# A nanobody against a Quinella protein-tyrosine-phosphatase

A protein surface that mixes charges, exposed backbone and hydrocarbon poses a problem of matching: polar groups that give up water need new partners, while nonpolar groups need a close fit. The site studied here, on a protein-tyrosine-phosphatase from an unclassified Quinella, had all three features. All structures and effects on binding were computed estimates, untested by experiment.

Target sequence: MVKILFVCSGNTGRSPMAQFVMQKLIDDAGLSGKISVASAASKPTEGGKLHEGIAAKLREENIPYGEHTARQITPADYAENNLIICMDAGNVEQVKAIVGGDPDEKISMILDKDIPWDKNGFATTYADILRGCQALLKKLRM

Starting nanobody: QVQLVETGGGLVQPGGSLRLSCTASGFTITSKVMTWYRQAPGKQRELVAVINGRSGEANYTDSVRGRFTISRDNTKNMVYLQMNSLKPEDTAVYYCNVLLSESWGQGTQVTVSS

Predicted structure:
Amino acid sequence: MVKILFVCSGNTGRSPMAQFVMQKLIDDAGLSGKISVASAASKPTEGGKLHEGIAAKLREENIPYGEHTARQITPADYAENNLIICMDAGNVEQVKAIVGGDPDEKISMILDKDIPWDKNGFATTYADILRGCQALLKKLRM
Amino acid sequence: QVQLVETGGGLVQPGGSLRLSCTASGFTITSKVMTWYRQAPGKQRELVAVINGRSGEANYTDSVRGRFTISRDNTKNMVYLQMNSLKPEDTAVYYCNVLLSESWGQGTQVTVSS
């Protein structure tokens, strides 16, 4: 399977949303045996859970989600994953520092712009994440 | 100019083996995540295998795991697909590519038939 890791700063909002949105897109396309997704943080609070506002948005959009606990990205994650997809430019720089650079050229942003953490903008955050996940899936299928 | 050229396809009997080669020119594969895809007649192109750049860690779809092996030789700028225990359902045109690239070569035909 192509292994994809989504990363944001805390792994309680943007990156688990991307994971669950992408998982639904993968399942709807019948690609569960070909693509796997996970998420991690560049700077977590250990034990953090899915932000309730994000969970509420996922329910509103009928996106299945499971229990989630924030975790730190590690150098092992870099070795194991084929793509590491960040929410903003700060995430990219933090991930490179943690995993020791990007010799495989597999760290990038989900969009050509930052997706910021915005507690009052979950509709915009969801729309941006969905658009990025749809574009990524299209490239993986082609 | 950037090119990927697939070779090594052919006609084999069920249970047989083939080794596909992919030669890259115009760029180096050392830092790239490389893939093999296949397309059977009338079907969409589908992922088969993926290999990371410098770590060399490989992943497979369930239908080929244990039978196919992707590998790379960065000094020769080549990627390989060793296909063992071939089945009629493995019949397809096989393509190599950089992960997420939308630029495809001609591919190489693999036909598994008695």

Numbering is sequential along each chain and follows no antibody scheme. The binder's CDR1 and CDR2 loops initially met the target's polar stretches at Ala79–Asn82 and Pro103–Lys106, while CDR3 lay against Leu83, Leu136 and Leu140. Every swap was made in the binder, and each variant was compared with the working design, the best found up to then.

## 1. Glu57Tyr

With Glu57Tyr, the binder's predicted hold on the target loosened greatly. Glu57 in CDR2 had only grazed the target's Ala79 and Glu80. The aromatic replacement yielded no reliable model of the complex, and the sparse original contacts did not explain why.

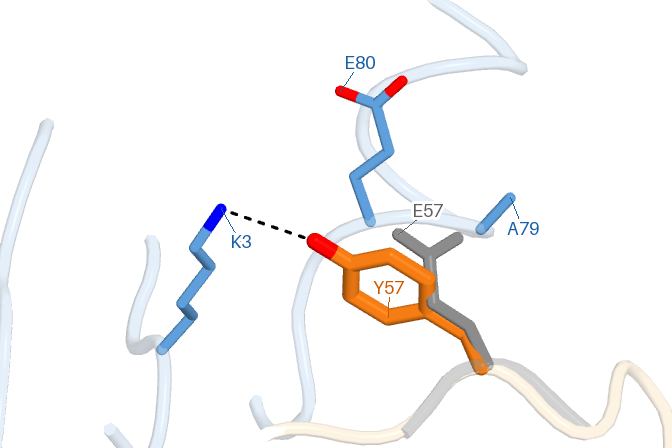
Glu57Tyr near target Lys3, Ala79 and Glu80, with the old side chain gray, the new one orange and the target's residues blue. Each close-up shows one of several predicted models, with close polar atoms joined by dashes; the text goes by what most predictions agree on, which may be fewer bonds.

## 2. Asn52Ser and Glu102Phe

In the calculations, Asn52Ser with Glu102Phe appeared to compromise binding severely. Asn52 in CDR2 had hydrogen-bonded to the target's Asn82 and to the backbone of Ala79 and Asn81; the shorter serine made none of these bonds. In CDR3, Phe102 rested against target Lys139 and Met142, where glutamate had merely brushed Lys139. Binder Val33 also lost its packing on Lys106, and Trp104 its bond to the Met142 backbone. The missing amide was a plausible cause, though neither swap was isolated.

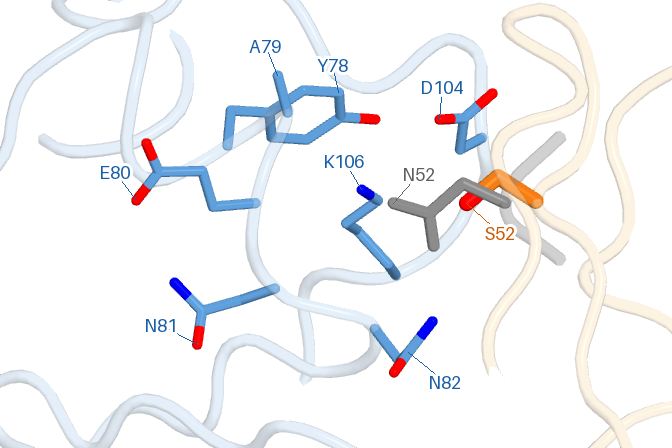
Asn52Ser beside target Ala79, Asn81, Asn82 and Lys106.

## 3. Ser55Thr

The model indicated that Ser55Thr greatly weakened the interface. Ser55 in CDR2 had lightly touched the target's Ala79 and Asp104, and the variant found no dependable placement. Threonine keeps the hydroxyl but adds a methyl branch, which this part of the loop may have been unable to accommodate.

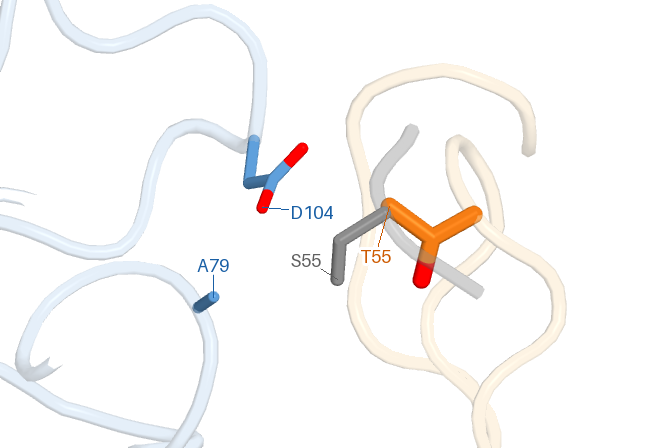
Ser55Thr near target Ala79 and Asp104.

## 4. Ser31Tyr and Glu57Thr

With Ser31Tyr and Glu57Thr, predicted binding held about steady. Ser31 in CDR1 had packed against and hydrogen-bonded to target Glu105, whereas tyrosine only skimmed Pro103 and Asp104. Thr57 gained a bond to the target's Ala79 backbone, and binder Trp104 lost its bond to Met142. The changes may have cancelled, or each may have mattered little.

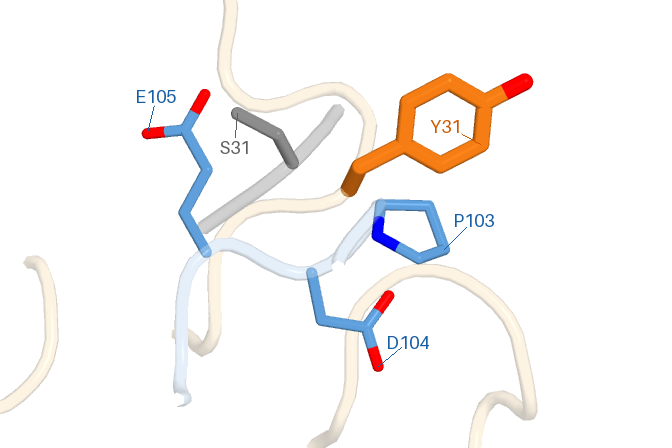
Ser31Tyr near target Pro103, Asp104 and Glu105.

## 5. Val33Ser and Glu57Tyr

Against the working design, the variant with Val33Ser and Glu57Tyr ranked lower for predicted binding. Val33 in CDR1 had packed against target Lys106, a lysine whose hydrocarbon stem suits a nonpolar neighbor. Serine gave up that contact, and binder Leu100 lost its packing on Lys139. Tyr57 this time lay against target Glu80, so the ring could fit, although neither variant containing it had helped.

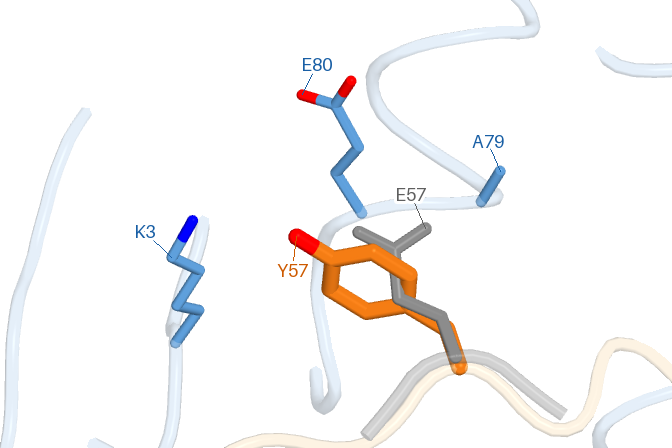
Glu57Tyr near target Lys3, Ala79 and Glu80.

## 6. Ser31Tyr

For Ser31Tyr alone, the computed verdict was no real difference. The ring again traded serine's hold on target Glu105 for glancing contact with Pro103 and Asp104. That hydrogen bond therefore seemed dispensable, perhaps because water could replace it. By comparison, Glu57Thr had apparently added little in variant 4.

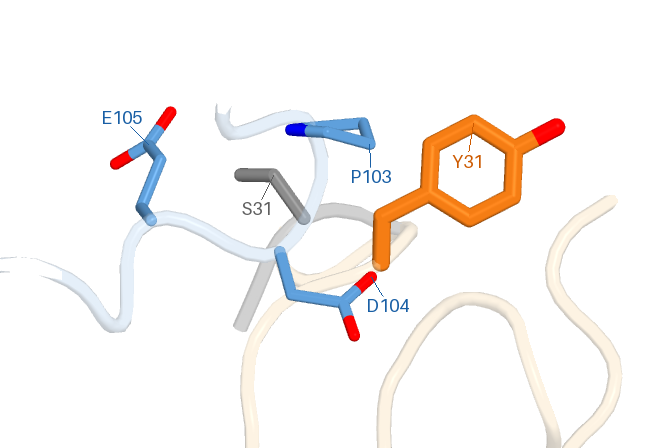
Ser31Tyr on its own, near target Pro103, Asp104 and Glu105.

## 7. Arg54Tyr and Leu100Tyr

With Arg54Tyr and Leu100Tyr, the modeled hold loosened sharply. Arg54 in CDR2 had lain against target Pro103 and bonded through its backbone to Asp104. Leu100 in CDR3 had nestled among the target's Leu83, Leu136, Lys139 and Leu140. No convincing complex emerged. A rigid, hydroxyl-tipped ring might suit that nonpolar patch poorly, but removing a positive charge near Asp104 could also have been costly.

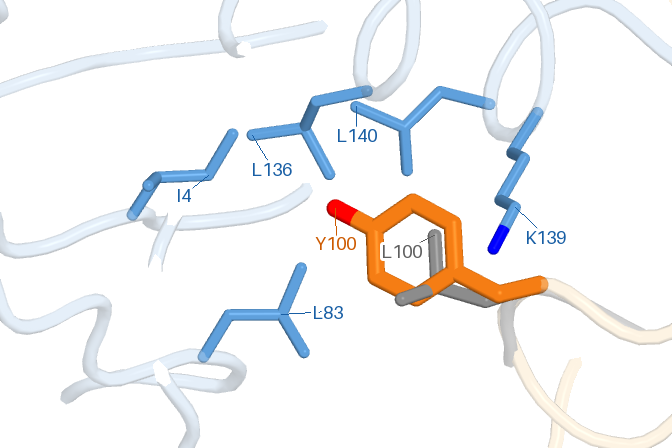
Leu100Tyr, laid onto the earlier design's pose, among target Leu83, Leu136, Lys139 and Leu140.

## 8. Val33Ile

Val33Ile appeared to compromise predicted binding heavily. Valine had fitted against target Lys106, whereas the isoleucine variant could not be placed with confidence. The swap preserved nonpolar character and added only one carbon, suggesting that size mattered here.

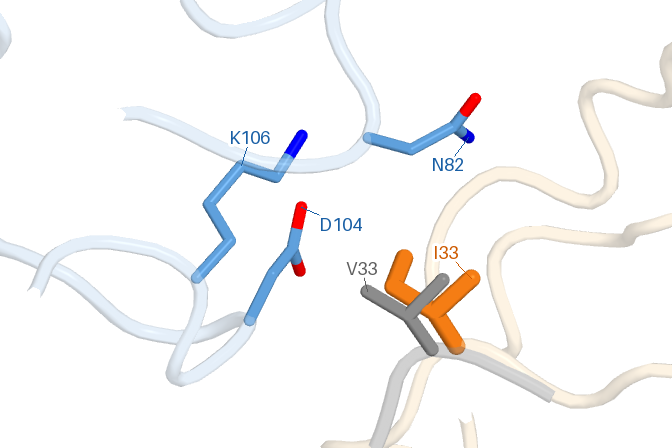
Val33Ile near target Asn82, Asp104 and Lys106.

## 9. Asn52Ile

According to the model, Asn52Ile weakened the interface drastically, leaving no trustworthy binding arrangement. Isoleucine is similar to asparagine in size but cannot supply its side-chain hydrogen bonds to target Ala79, Asn81 and Asn82. Together with the serine variant, this pointed to a need for both polarity and reach.

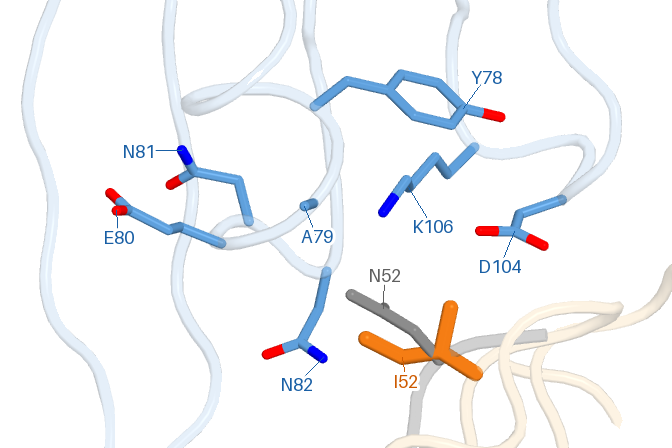
Asn52Ile beside target Ala79, Asn81, Asn82 and Lys106.

## 10. Lys32Phe

With Lys32Phe, predicted binding weakened markedly. Lys32 in CDR1 had formed a salt bridge with target Glu105, which a neutral ring could not replace, and the variant's position on the target was uncertain. Charge pairing with Glu105 seemed to matter more than the neighboring serine's hydrogen bond.

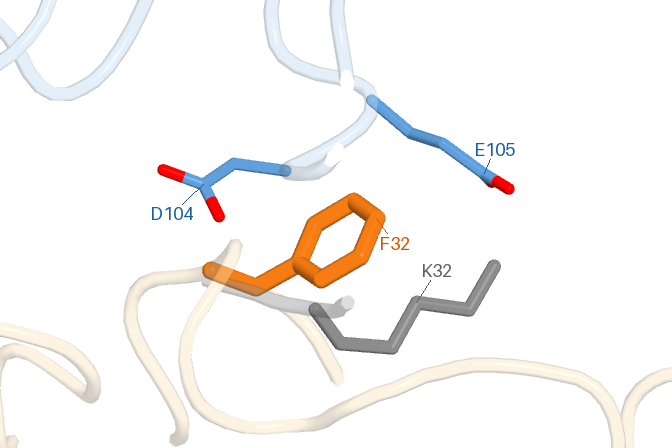
Lys32Phe near target Asp104 and Glu105.

## 11. Ser31Lys and Val33Ile

Compared with the working design, the variant with Ser31Lys and Val33Ile ranked far lower for computed binding. Lys31 touched target Glu105 but neither kept serine's hydrogen bond nor formed a salt bridge. Ile33 packed on Lys106 as valine had, while binder Asn52 lost its bond to the Asn81 backbone. Isoleucine could thus be housed, possibly at the expense of nearby polar contacts; its poor showing alone made it the likelier cause.

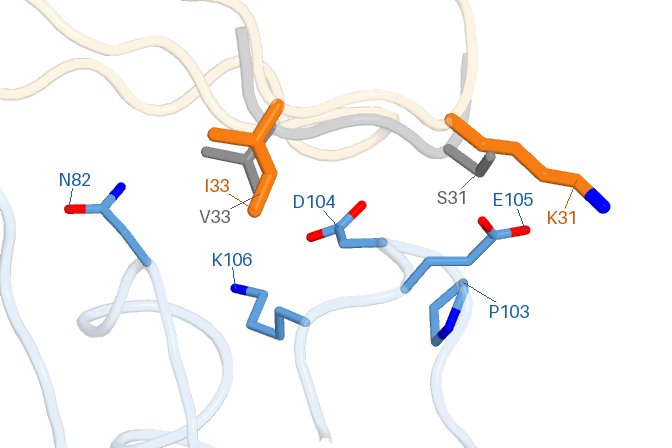
Ser31Lys and Val33Ile near target Asn82, Glu105 and Lys106.

## 12. Leu99Trp

The computed call on Leu99Trp was much worse. Leu99 in CDR3 had sat against the target's Asn82 and Leu83, and tryptophan produced no well-defined complex. Its broad indole ring probably demanded more room than this spot offered.

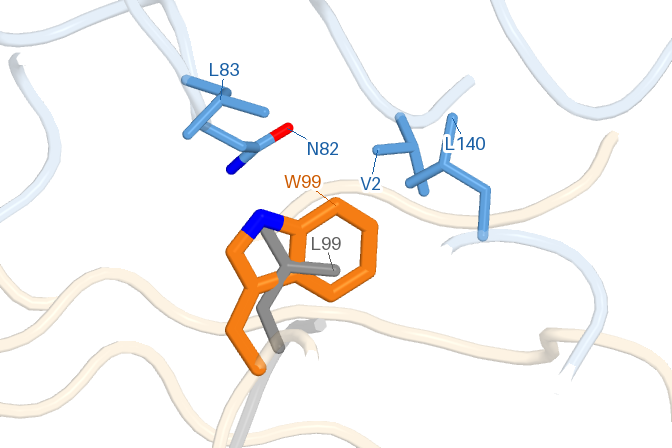
Leu99Trp near target Val2, Asn82, Leu83 and Leu140.

## 13. Ala58Pro

With Ala58Pro, the predicted hold tightened, and this variant became the working design. Neither residue at this CDR2 position made lasting contact with the target. Nearby, binder Ser55 gained a hydrogen bond to the Ala79 backbone, while Trp104 lost its bond to Met142. Proline restricts backbone rotation and may have steadied the loop in a shape suited to binding.

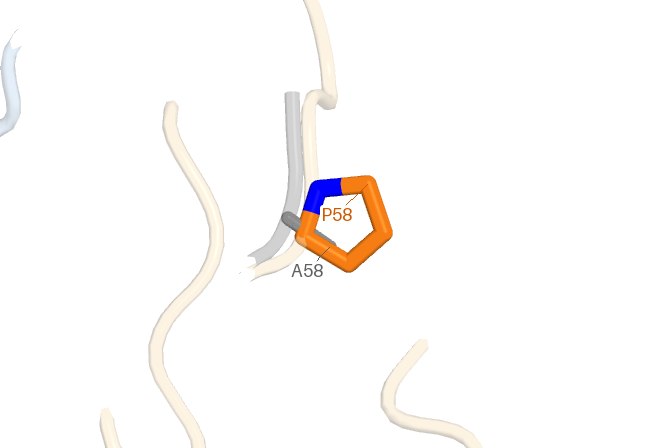
Ala58Pro, with no target residue close enough to be drawn.

## 14. Glu57Asn and Glu102Asp

In the calculations, Glu57Asn with Glu102Asp appeared to boost binding, and both joined Pro58 in the working design. Asn57 turned a glancing contact into a hydrogen bond to the target's Ala79 backbone and removed a negative charge near Glu80. Asp102 brushed target Met142 instead of Lys139, and binder Gln44 regained a bond to Arg141 seen at the start. Neither swap could be credited separately, especially as Thr57 had also bonded to Ala79 without evident benefit.

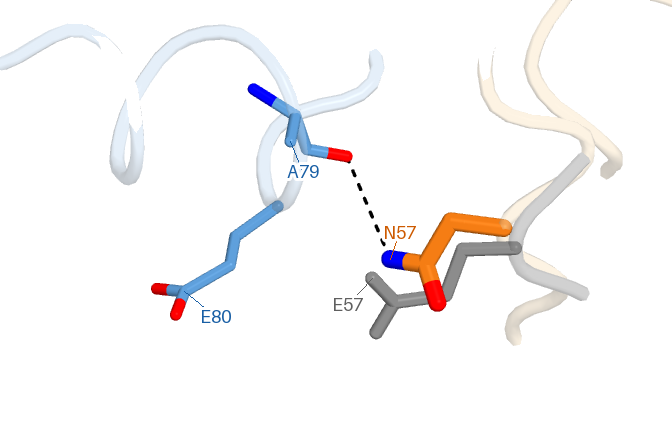
Glu57Asn beside target Ala79 and Glu80.

## 15. Ser55Val and Asn59Leu

The model suggested that Ser55Val with Asn59Leu badly weakened the interface, and it gave no credible docking. Ser55 had lain near target Ala79 and Asp104, while Asn59, also in CDR2, had packed on Lys3 and hydrogen-bonded to Asn82. Both swaps put hydrocarbon in polar surroundings. Valine also shares threonine's branching, consistent with variant 3, but leucine's part remained unresolved.

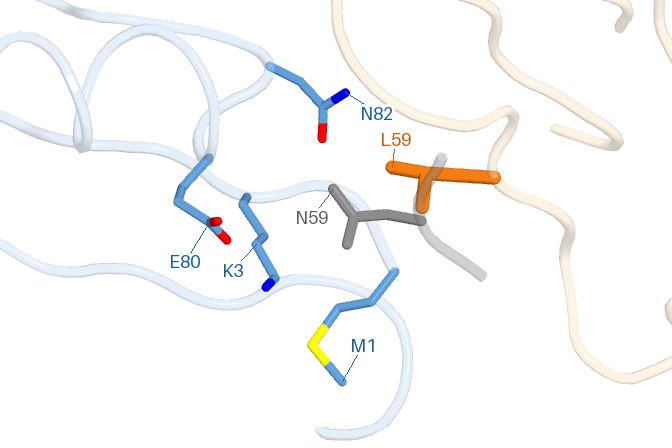
Asn59Leu near target Met1, Lys3, Glu80 and Asn82.

## 16. Asn59Gly

With Asn59Gly, predicted binding improved, and the working design took on this swap. Glycine surrendered the contacts with target Lys3 and Asn82 and only grazed Met1. Meanwhile, binder Asn52 gained a hydrogen bond to Lys106, and Ser31 lost its bond to Glu105. Removing the side chain, or freeing the backbone beside Pro58, may have let CDR2 settle more favorably.

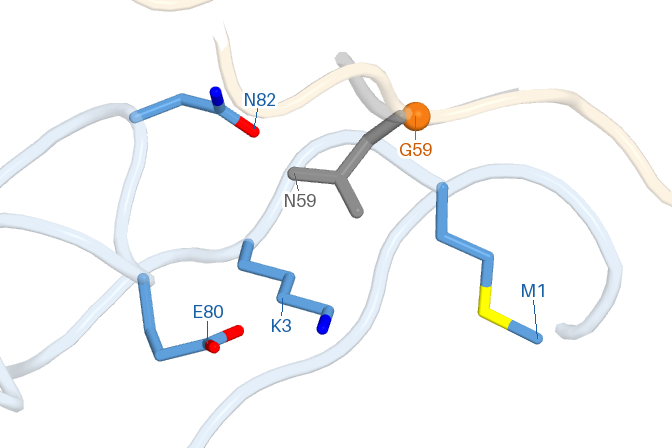
Asn59Gly near target Met1, Lys3, Glu80 and Asn82.

## 17. Val33Ala and Asn52Leu

Set against the working design, the variant with Val33Ala and Asn52Leu ranked far lower for predicted binding and had no secure placement. Alanine shortened the side chain that had met target Lys106. Leucine resembles asparagine in outline but could not make its bonds to Ala79, Asn81, Asn82 and Lys106. Either loss could have contributed, and neither swap was kept.

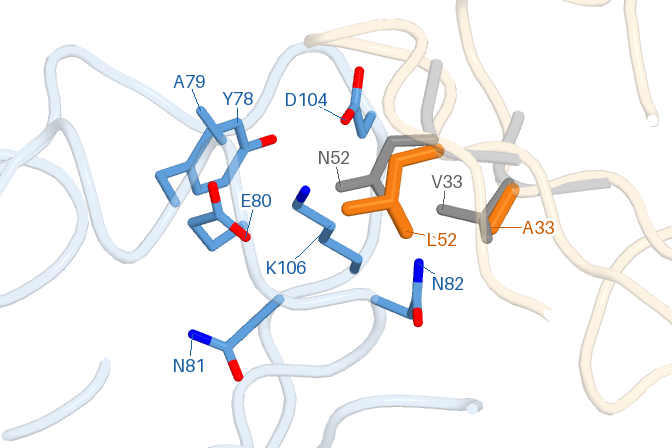
Asn52Leu and Val33Ala, laid onto the earlier design's pose, near target Ala79, Asn81, Asn82 and Lys106.

## The final design and what the target favored

The best design was variant 16, carrying Glu57Asn, Ala58Pro, Asn59Gly and Glu102Asp. Its predicted binding ranked far above that of the start, and its interface was modeled with confidence.

Final nanobody: QVQLVETGGGLVQPGGSLRLSCTASGFTITSKVMTWYRQAPGKQRELVAVINGRSGNPGYTDSVRGRFTISRDNTKNMVYLQMNSLKPEDTAVYYCNVLLSDSWGQGTQVTVSS

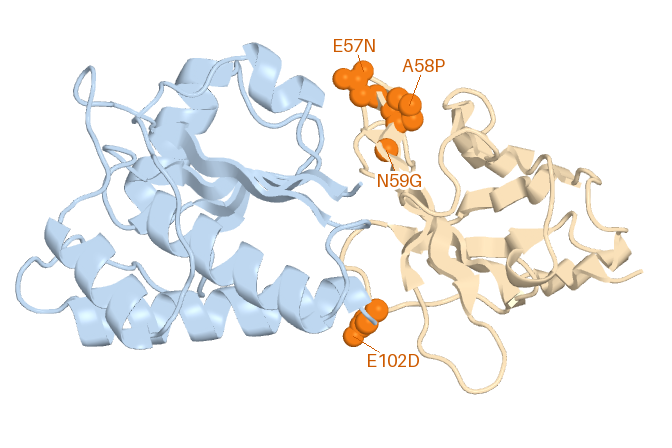
The final complex, with the target pale blue, the binder pale orange and the side chains that differ from the start as orange spheres.

The predictions favored a binder that met the target's Ala79–Asn82 stretch with compact polar groups: an amide at position 52, serine at 55 and, in the best design, asparagine at 57. Proline at 58 and glycine at 59 helped while making little or no contact, probably through loop shape. Target Glu105 was best served by a positive charge at binder position 32, and Lys106 by valine at 33, whereas position 31 tolerated tyrosine.

On the nonpolar side, the models favored keeping binder Leu99 and Leu100 against the patch around target Leu83, with Asp102 ending up against Met142. The framework supplied further contacts that no swap tested, including binder Tyr37 with target Leu140, Gln44 with Arg141, Glu46 with Lys34 and Leu47 with Val2.

The predictions argued against hydrocarbon at binder position 52, branching at 55, resizing Val33, and aromatic rings at 32, 57 or 99. Rings at 54 and 100 were disfavored as a pair. Overall, they favored preserving the polar network and leucine packing while adjusting the loop around them.